# Mutations of a minibinder against a Bacillaceae ribosomal-protein-alanine N-acetyltransferase

The binder covers a surface of this Bacillaceae ribosomal-protein-alanine N-acetyltransferase that is built from helices, strands and connecting loops, with charged side chains scattered among nonpolar patches. The 80-residue starting design meets it mainly through its second helix and a C-terminal stretch of strands and loops. All structures and binding changes described here come from computation, and none is confirmed by experiment.

Target sequence: MEVRIHRLQESDAESLFHFEVANRSFFNKMVPDRGEDYYKFETFNDKLVQLITEQSLGLSTFYLVRDENGTIIGRINLVDFNHSNQSVELGYRISENQSGKGMATLGVKRVLDEVYHQNKIKHISARTTKDNLASQKVLENNGFTYISTDPDEVLLNGVKVNLIHYRWSK

Starting binder sequence: QEELFRRYLEELERVAGNYIAFIILFRKLRRMAEGNPELGRVFFDAVVEALEKNGSLRFIDRYQFVKNDKGRPLIVRLPL

Computed backbone of the complex, before any changes:
């Protein structure tokens, strides 16, 4: 299966909304739920327009990952561009039915290829949990280097976890 | 620098209804608080309050608001 990436556009609103609705319960196992209002299309679309404005101002870049059929299977975001050191923070999510198939690794690879060619971003930060081996592999397979593990545990959805910091540098 | 941090916190509440202005100040404050648990706590509380007054904590839902077992608040971006 091949993946394609593209930057978020206003015309993506309906398909992305359906992706978020379909995967709501799966994502909520790992991160706090975004709440009932997010899952009303008008509210969702207003937030999407805000993200596109943020993108047009160069503050963040929001990518969609699509399969060969054009179905959205994931999101990959480079957020909070810091002009002083040319760094951003990476986040991603992949649909439940595509999890464990290497789709996140391939999607992140596509995003990094664009970052390299655009030559604006020098460093990408990413954080995951110590027991999320799949996420660690996605980062390591894309050339992210381990930086540190916070020795203090955090409560994430009632579970104690250690945060791991990774960094990619051009 | 603590004085500048407090001025930015006051501005954050004032602009909480303006997404772009809020996220710019949020990023600035987050960087200033990095590595300082006391400033981190003040920052976390101010963000939560500002978002509650202006609707939902979900305003900046790409960040996770967590605490460690010692009660230290953290704002993190997880890859999922």
């Amino acid at each position: 299966m091949e993946v394609r990436i593209h930057r978020l556009q206003e015309s993506d609103a309906e398909s992305l909304f359906h992706f978020e609705v379909a995967n709501r319960s799966f994502f909520n196992k790992m991160v706090p739920d975004r709440g009932e209002d997010y899952y009303k299309f008008e509210t969702f679309n207003d937030k999407l327009v805000q993200l596109i404005t943020e993108q047009s101002l160069g503050l963040s870049t929001f990518y969609l990952v699509r399969d060969e059929n054009g179905t959205i299977i994931g999101r990959i975001n480079l957020v909070d561009f810091n002009h002083s050191n040319q760094s951003v923070e990476l986040g991603y999510r992949i649909s439940e039915n595509q999890s464990g198939k290497g789709m996140a690794t391939l999607g992140v690879k596509r995003v990094l290829d664009e970052v390299y060619h655009q030559n604006k971003i020098k460093h990408i930060s990413a954080r995951t949990t110590k027991d999320n081996l799949a996420s660690q592999k996605v980062l390591e397979n894309n050339g992210f280097t381990y930086i540190s593990t916070d020795p203090d545990e955090v409560l994430l959805n009632g579970v104690k976890v250690n945060l791991i910091h990774y960094r990619w540098s051009k | 620098q603590e004085e500048l941090f407090r001025r930015y916190l006051e501005e954050l509440e004032r602009v909480a209804g303006n997404y772009i202005a809020f996220i710019i100040l949020f990023r600035k404050l987050r960087r200033m608080a990095e590595g300082n648990p006391e400033l981190g706590r003040v920052f976390f509380d101010a963000v939560v309050e500002a978002l509650e007054k202006n609707g939902s904590l979900r305003f900046i839902d790409r960040y996770q608001f967590v605490k460690n077992d010692k009660g230290r608040p953290l704002i993190v971006r997880l890859p999922l």

Each trial mutates the best design so far and is compared with it. Mutations always refer to binder positions.

## Trial 1: R31→N

Binder R31, in helix 2, rests against target N82. After R31→N, the predicted affinity for the target is lower, and the mutation is dropped. Asparagine only grazes N82, which suggests that it is too short to stand in for arginine.

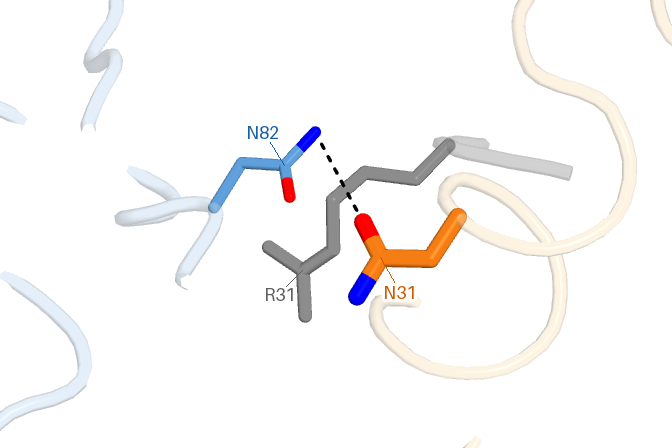
R31→N near target N82, with the old binder overlaid on the new pose, the old side chain in gray, the new one in orange and target residues in blue. These views use one predicted model apiece and draw its polar contacts as dashes; the text follows the consensus of the predictions, so the two can differ.

## Trial 2: K67→E

Binder K67, in strand 1, forms a backbone hydrogen bond with target L155. Per the model, K67→E probably boosts affinity, and it is carried forward. Glutamate loses that bond and only brushes target V154 and L155, so its own contacts do not explain the gain. Salt bridges appearing elsewhere, from binder R30 to target D80 and binder R72 to target D150, may contribute.

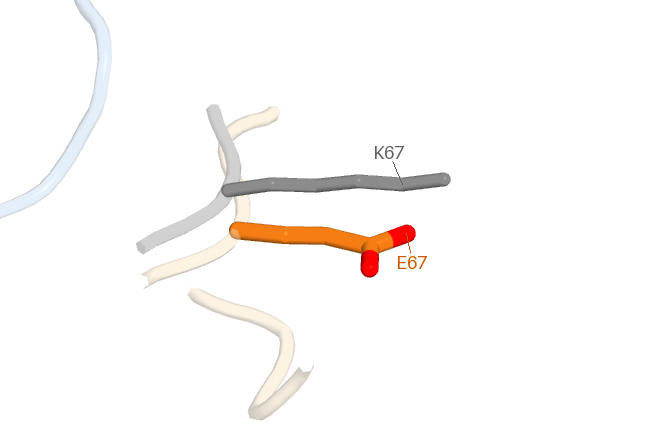
K67→E, with no target residue near enough to be drawn.

## Trial 3: D61→S/L80→F

Binder loop residue D61 forms a salt bridge with target R34. The binder's terminal L80 lies against target F27, M30, V31 and R93, with a backbone hydrogen bond to Y92. The D61→S/L80→F variant is predicted to bind about as tightly as the best design so far and is not adopted. Serine gives up the bridge, while phenylalanine keeps the nonpolar contacts and adds a hydrogen bond from its backbone to target R93. The changes may offset each other, or both may matter little.

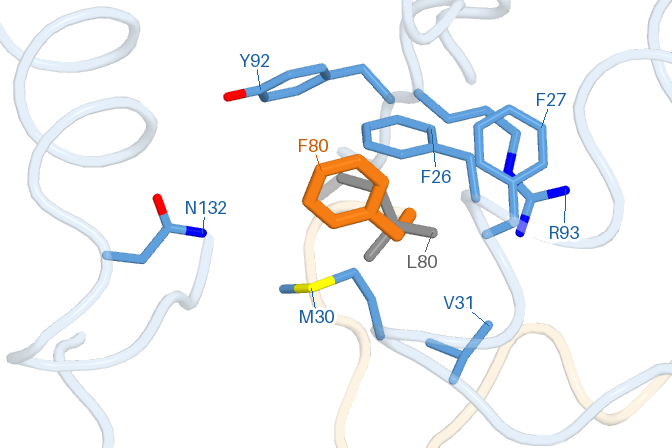
L80→F among target F27, M30, V31, Y92 and R93.

## Trial 4: D61→R/P79→H

Binder D61 pairs with target R34, and binder loop residue P79 contacts target Y92 and T128. If we introduce D61→R/P79→H, we expect essentially steady binding, so neither is kept. Arginine trades the salt bridge for a hydrogen bond to the backbone of target R34. Histidine hydrogen-bonds to target S135 and pairs its backbone with that of R127. These gains may be balanced by losses, including the bridge from binder R72 to target D150.

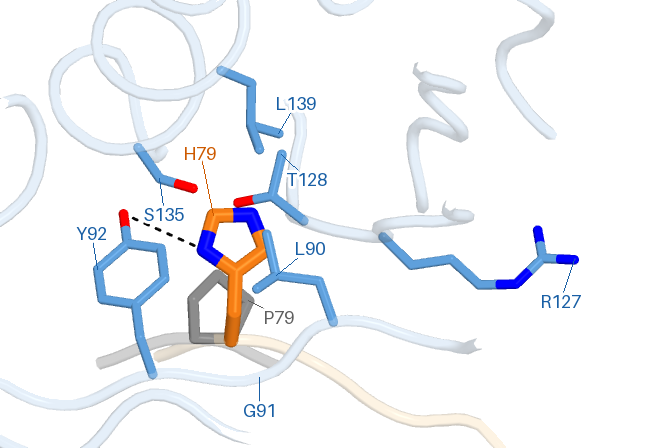
P79→H beside target G91, Y92, R127, T128 and S135.

## Trial 5: D69→P

Binder loop residue D69 forms a salt bridge with target K160 and a backbone hydrogen bond with E153, despite sharing the latter's charge. Against the target, the D69→P variant is predicted to perform worse, and aspartate stays. Proline touches both residues but has neither a charge nor an amide hydrogen. Losing the polar bonds probably costs more than relieving the repulsion gains.

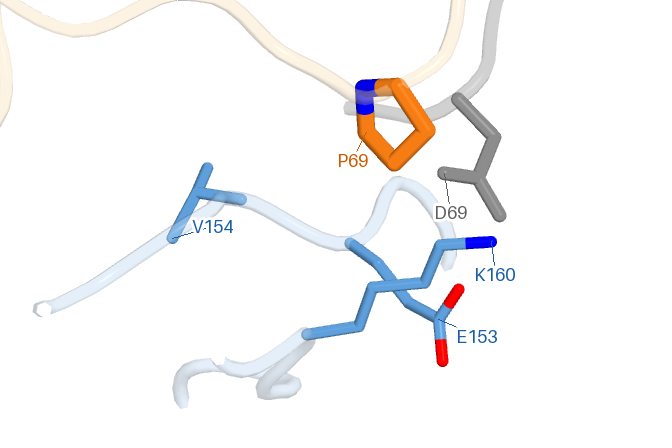
D69→P beside target E153, V154 and K160.

## Trial 6: R31→L

Binder R31 lies against target N82. After R31→L, the computed affinity is lower, and arginine is retained. Leucine, like asparagine, hardly reaches N82. Since a polar and a nonpolar replacement both lose ground, the length of arginine, and perhaps its charge, seems to matter.

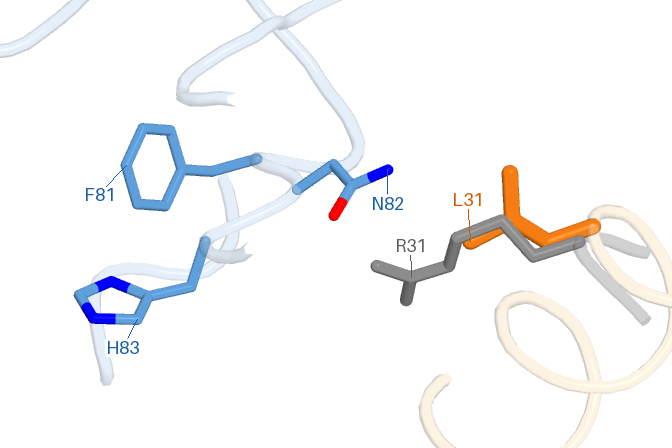
R31→L near target F81, N82 and H83.

## Trial 7: G55→P

Binder G55, in helix 4, has no lasting contact with the target. Per the model, G55→P probably raises affinity, and it joins K67→E in the best design so far. Proline makes no lasting contact either, so the interface offers no explanation. It may help by stiffening the binder's backbone.

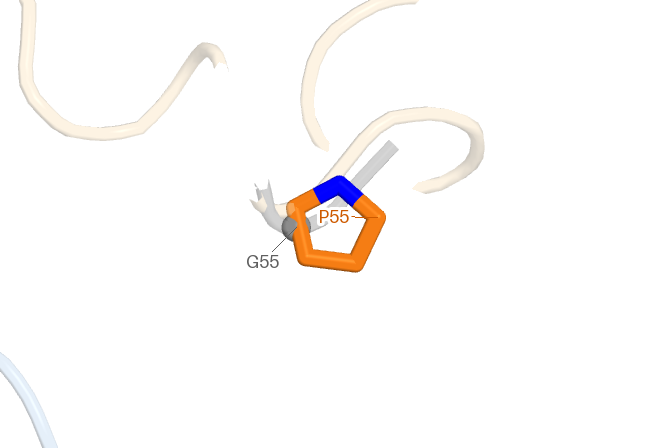
G55→P, with no target residue within drawing range.

## Trial 8: F59→M

Binder F59, also in helix 4, contacts target Y38 and K47, and its backbone hydrogen-bonds to K47. The F59→M variant is modelled as about as tight a binder as the best design so far and is set aside. Methionine holds only the Y38 contact, suggesting that the link to K47 contributes little.

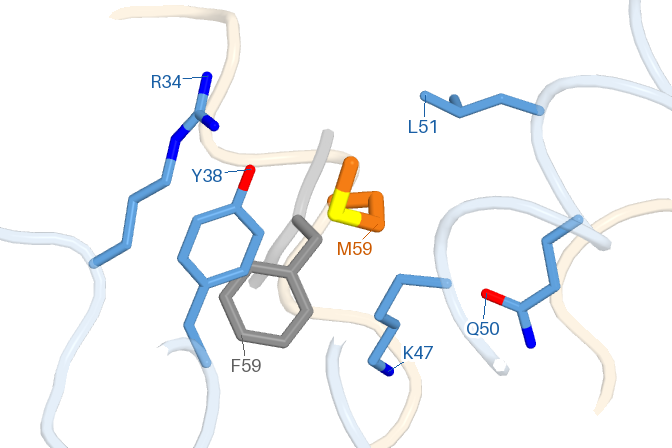
F59→M near target Y38, K47, Q50 and L51.

## Trial 9: R62→V

Binder loop residue R62 forms a salt bridge with target E54 and lies against V79. If we introduce R62→V, we expect much looser binding, and the mutation is rejected. Valine touches target N77 and V79 but cannot pair with E54. Nonpolar contact appears to be a poor substitute for a positive charge beside this acidic residue.

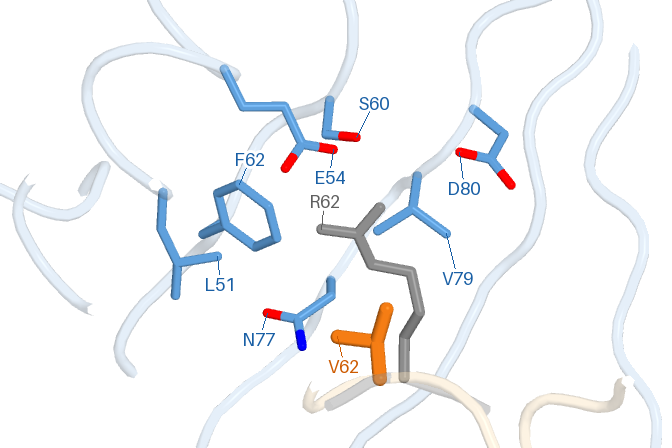
R62→V among target E54, N77, V79 and D80.

## Trial 10: R30→H

Binder R30, in helix 2, bridges target D80 and E89 while lying near the like-charged R127. The R30→H variant is predicted to perform worse against the target and is discarded. Histidine keeps no stable contact, probably because it is shorter and mostly uncharged.

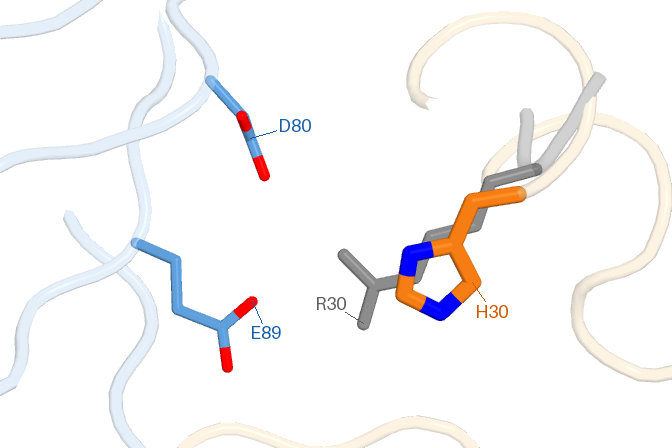
R30→H near target D80 and E89.

## Trial 11: R62→L

Binder R62 pairs with target E54 and touches V79. After R62→L, the predicted affinity is lower, so arginine remains. Leucine contacts target R34 instead, and binder R27 takes up a salt bridge with E54. That partial compensation may be why the loss is smaller than with valine, although both results point to the value of a charge at position 62.

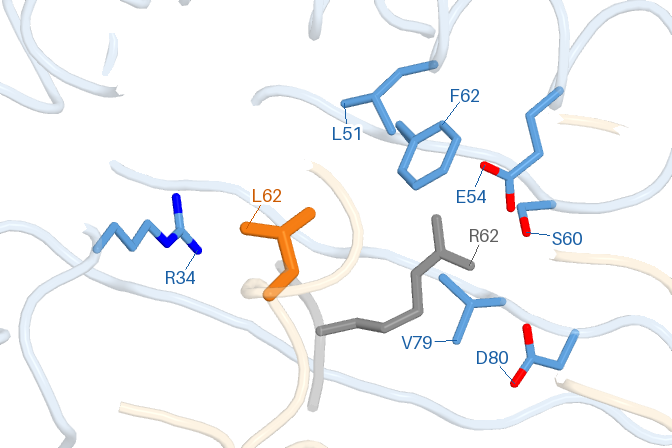
R62→L among target R34, E54, V79 and D80.

## Trial 12: Y19→F/D61→E

Binder Y19, in helix 2, rests on target Q50 and hydrogen-bonds to E54, while binder D61 bridges to target R34. Per the model, Y19→F/D61→E probably lowers affinity sharply, and neither is kept. Phenylalanine still meets Q50 but lacks the hydroxyl for E54. Glutamate touches R34 without forming the bridge. The blame cannot be divided, though the earlier pairs lost that bridge with no net penalty, which hints at the hydroxyl.

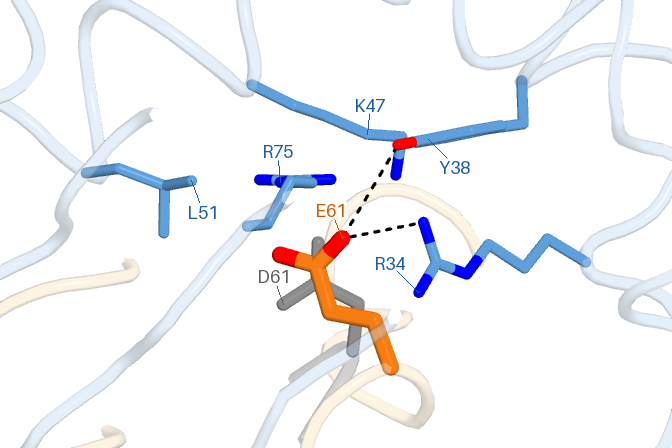
D61→E near target R34, Y38 and K47.

## Trial 13: R30→V

Binder R30 forms salt bridges with target D80 and E89. The R30→V variant is predicted to be a far looser binder than the best design so far and is dropped. Valine makes no persistent contact, and binder R77 and L78 also lose some of theirs. As with histidine, the likely problem is that no long, positive side chain reaches the acidic pair.

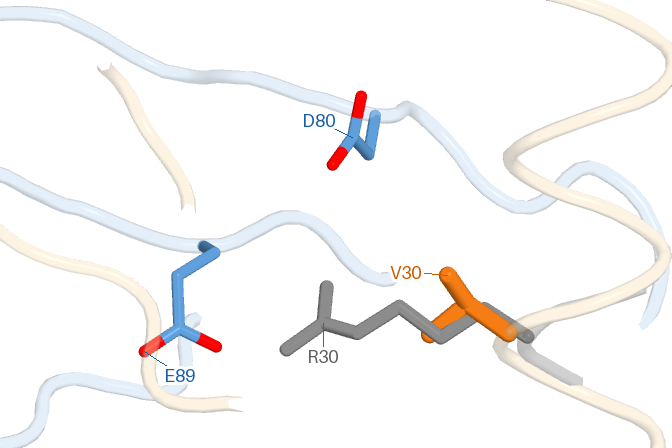
R30→V near target D80 and E89.

## Trial 14: Y19→T

Binder Y19 lies along target Q50, with its hydroxyl bonded to E54. If we introduce Y19→T, we expect much weaker binding, so tyrosine stays. Threonine touches and hydrogen-bonds to Q50 but no longer engages E54. Phenylalanine lost the same bond, suggesting that the position needs both a hydroxyl and the ring that carries it to E54.

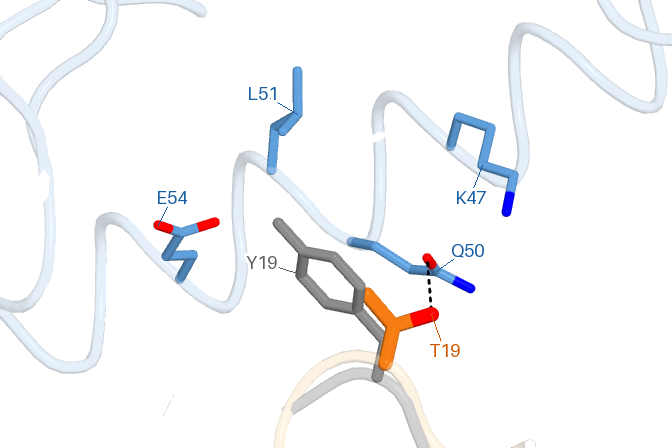
Y19→T near target K47, Q50, L51 and E54.

## Trial 15: L78→V

Binder loop residue L78 contacts target R127, T128, T129 and L156. The L78→V variant is predicted to perform on par with the best design so far and is not carried forward. Valine keeps only T128, while binder V76 gains contact with target L163. The wider reach of leucine appears dispensable.

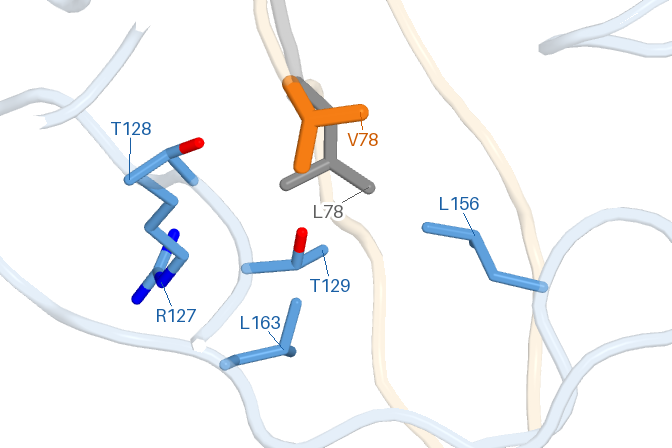
L78→V near target R127, T128, T129 and L156.

## Trial 16: N68→T/L80→Q

Binder N68, in strand 1, touches target D152. Binder L80 sits against target F27, M30, V31 and R93, with its backbone bonded to Y92. After N68→T/L80→Q, the predicted affinity is higher, and both are carried forward. Threonine adds contact with target V154, which suits its methyl group. Glutamine leaves F27 and V31 but keeps the Y92 bond, and hydrogen-bonds to the backbone of target I94 and, through its own backbone, to N132. Binder R72 also gains a bridge to target D152. The added contacts plausibly account for the gain, but neither mutation is tested alone.

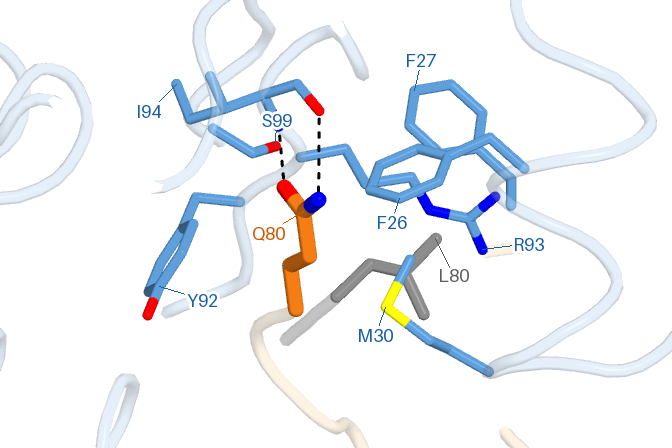
L80→Q among target F27, M30, Y92, R93 and I94.

## Trial 17: I60→T

Binder loop residue I60 has no sustained contact with the target. Per the model, I60→T probably leaves affinity about the same, and isoleucine is retained. Threonine also stays clear of the target, which may explain why the change in polarity has little effect.

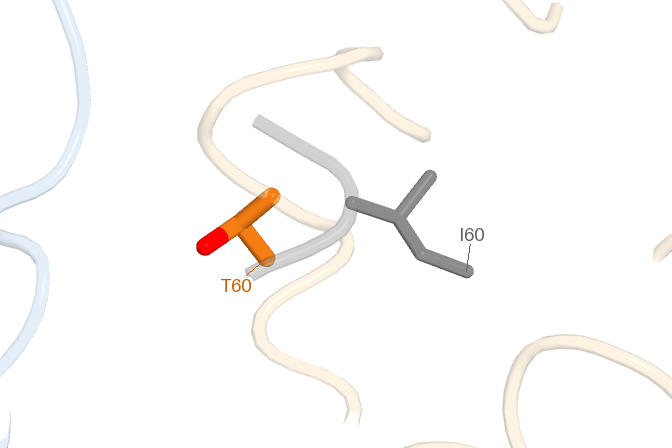
I60→T, with the old binder overlaid on the new pose and no target residue close enough to be drawn.

## Final design

The best design overall comes from trial 16 and carries G55→P/K67→E/N68→T/L80→Q. It is predicted to bind far better than the starting design, and its interface is modelled with confidence.

Final binder sequence: QEELFRRYLEELERVAGNYIAFIILFRKLRRMAEGNPELGRVFFDAVVEALEKNPSLRFIDRYQFVETDKGRPLIVRLPQ

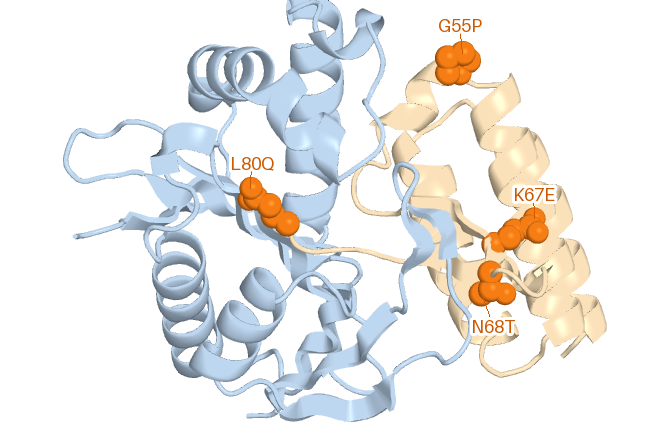
The final complex, with the target in pale blue, the binder in pale orange and the side chains that differ from the start as orange spheres.

## What the target wants from a binder

The predictions favor long side chains that reach the target's acidic residues. Binder positions 19, 30 and 62 appear to carry the interface: tyrosine at 19 hydrogen-bonds to target E54, arginine at 30 pairs with E89, and arginine at 62 bridges E54 and D80. Arginine is also preferred at 31, where it reaches target F81 and N82.

Along target residues 152 to 154, the predictions favor aspartate over proline at binder position 69, with its backbone bonded to E153. Threonine at 68 and glutamine at 80 are favored as a pair, the first against target V154 and the second hydrogen-bonded around Y92, I94 and N132. Proline at 55 and glutamate at 67 are also favored, apparently for indirect reasons. Binder positions 59, 60 and 78 tolerate the replacements tried, as do 61 and 79 when changed together to arginine and histidine.

The changes to avoid, according to the predictions, are shorter or uncharged replacements for arginine at 30, 31 and 62, proline at 69, and any residue at 19 that gives up the hydrogen bond to target E54.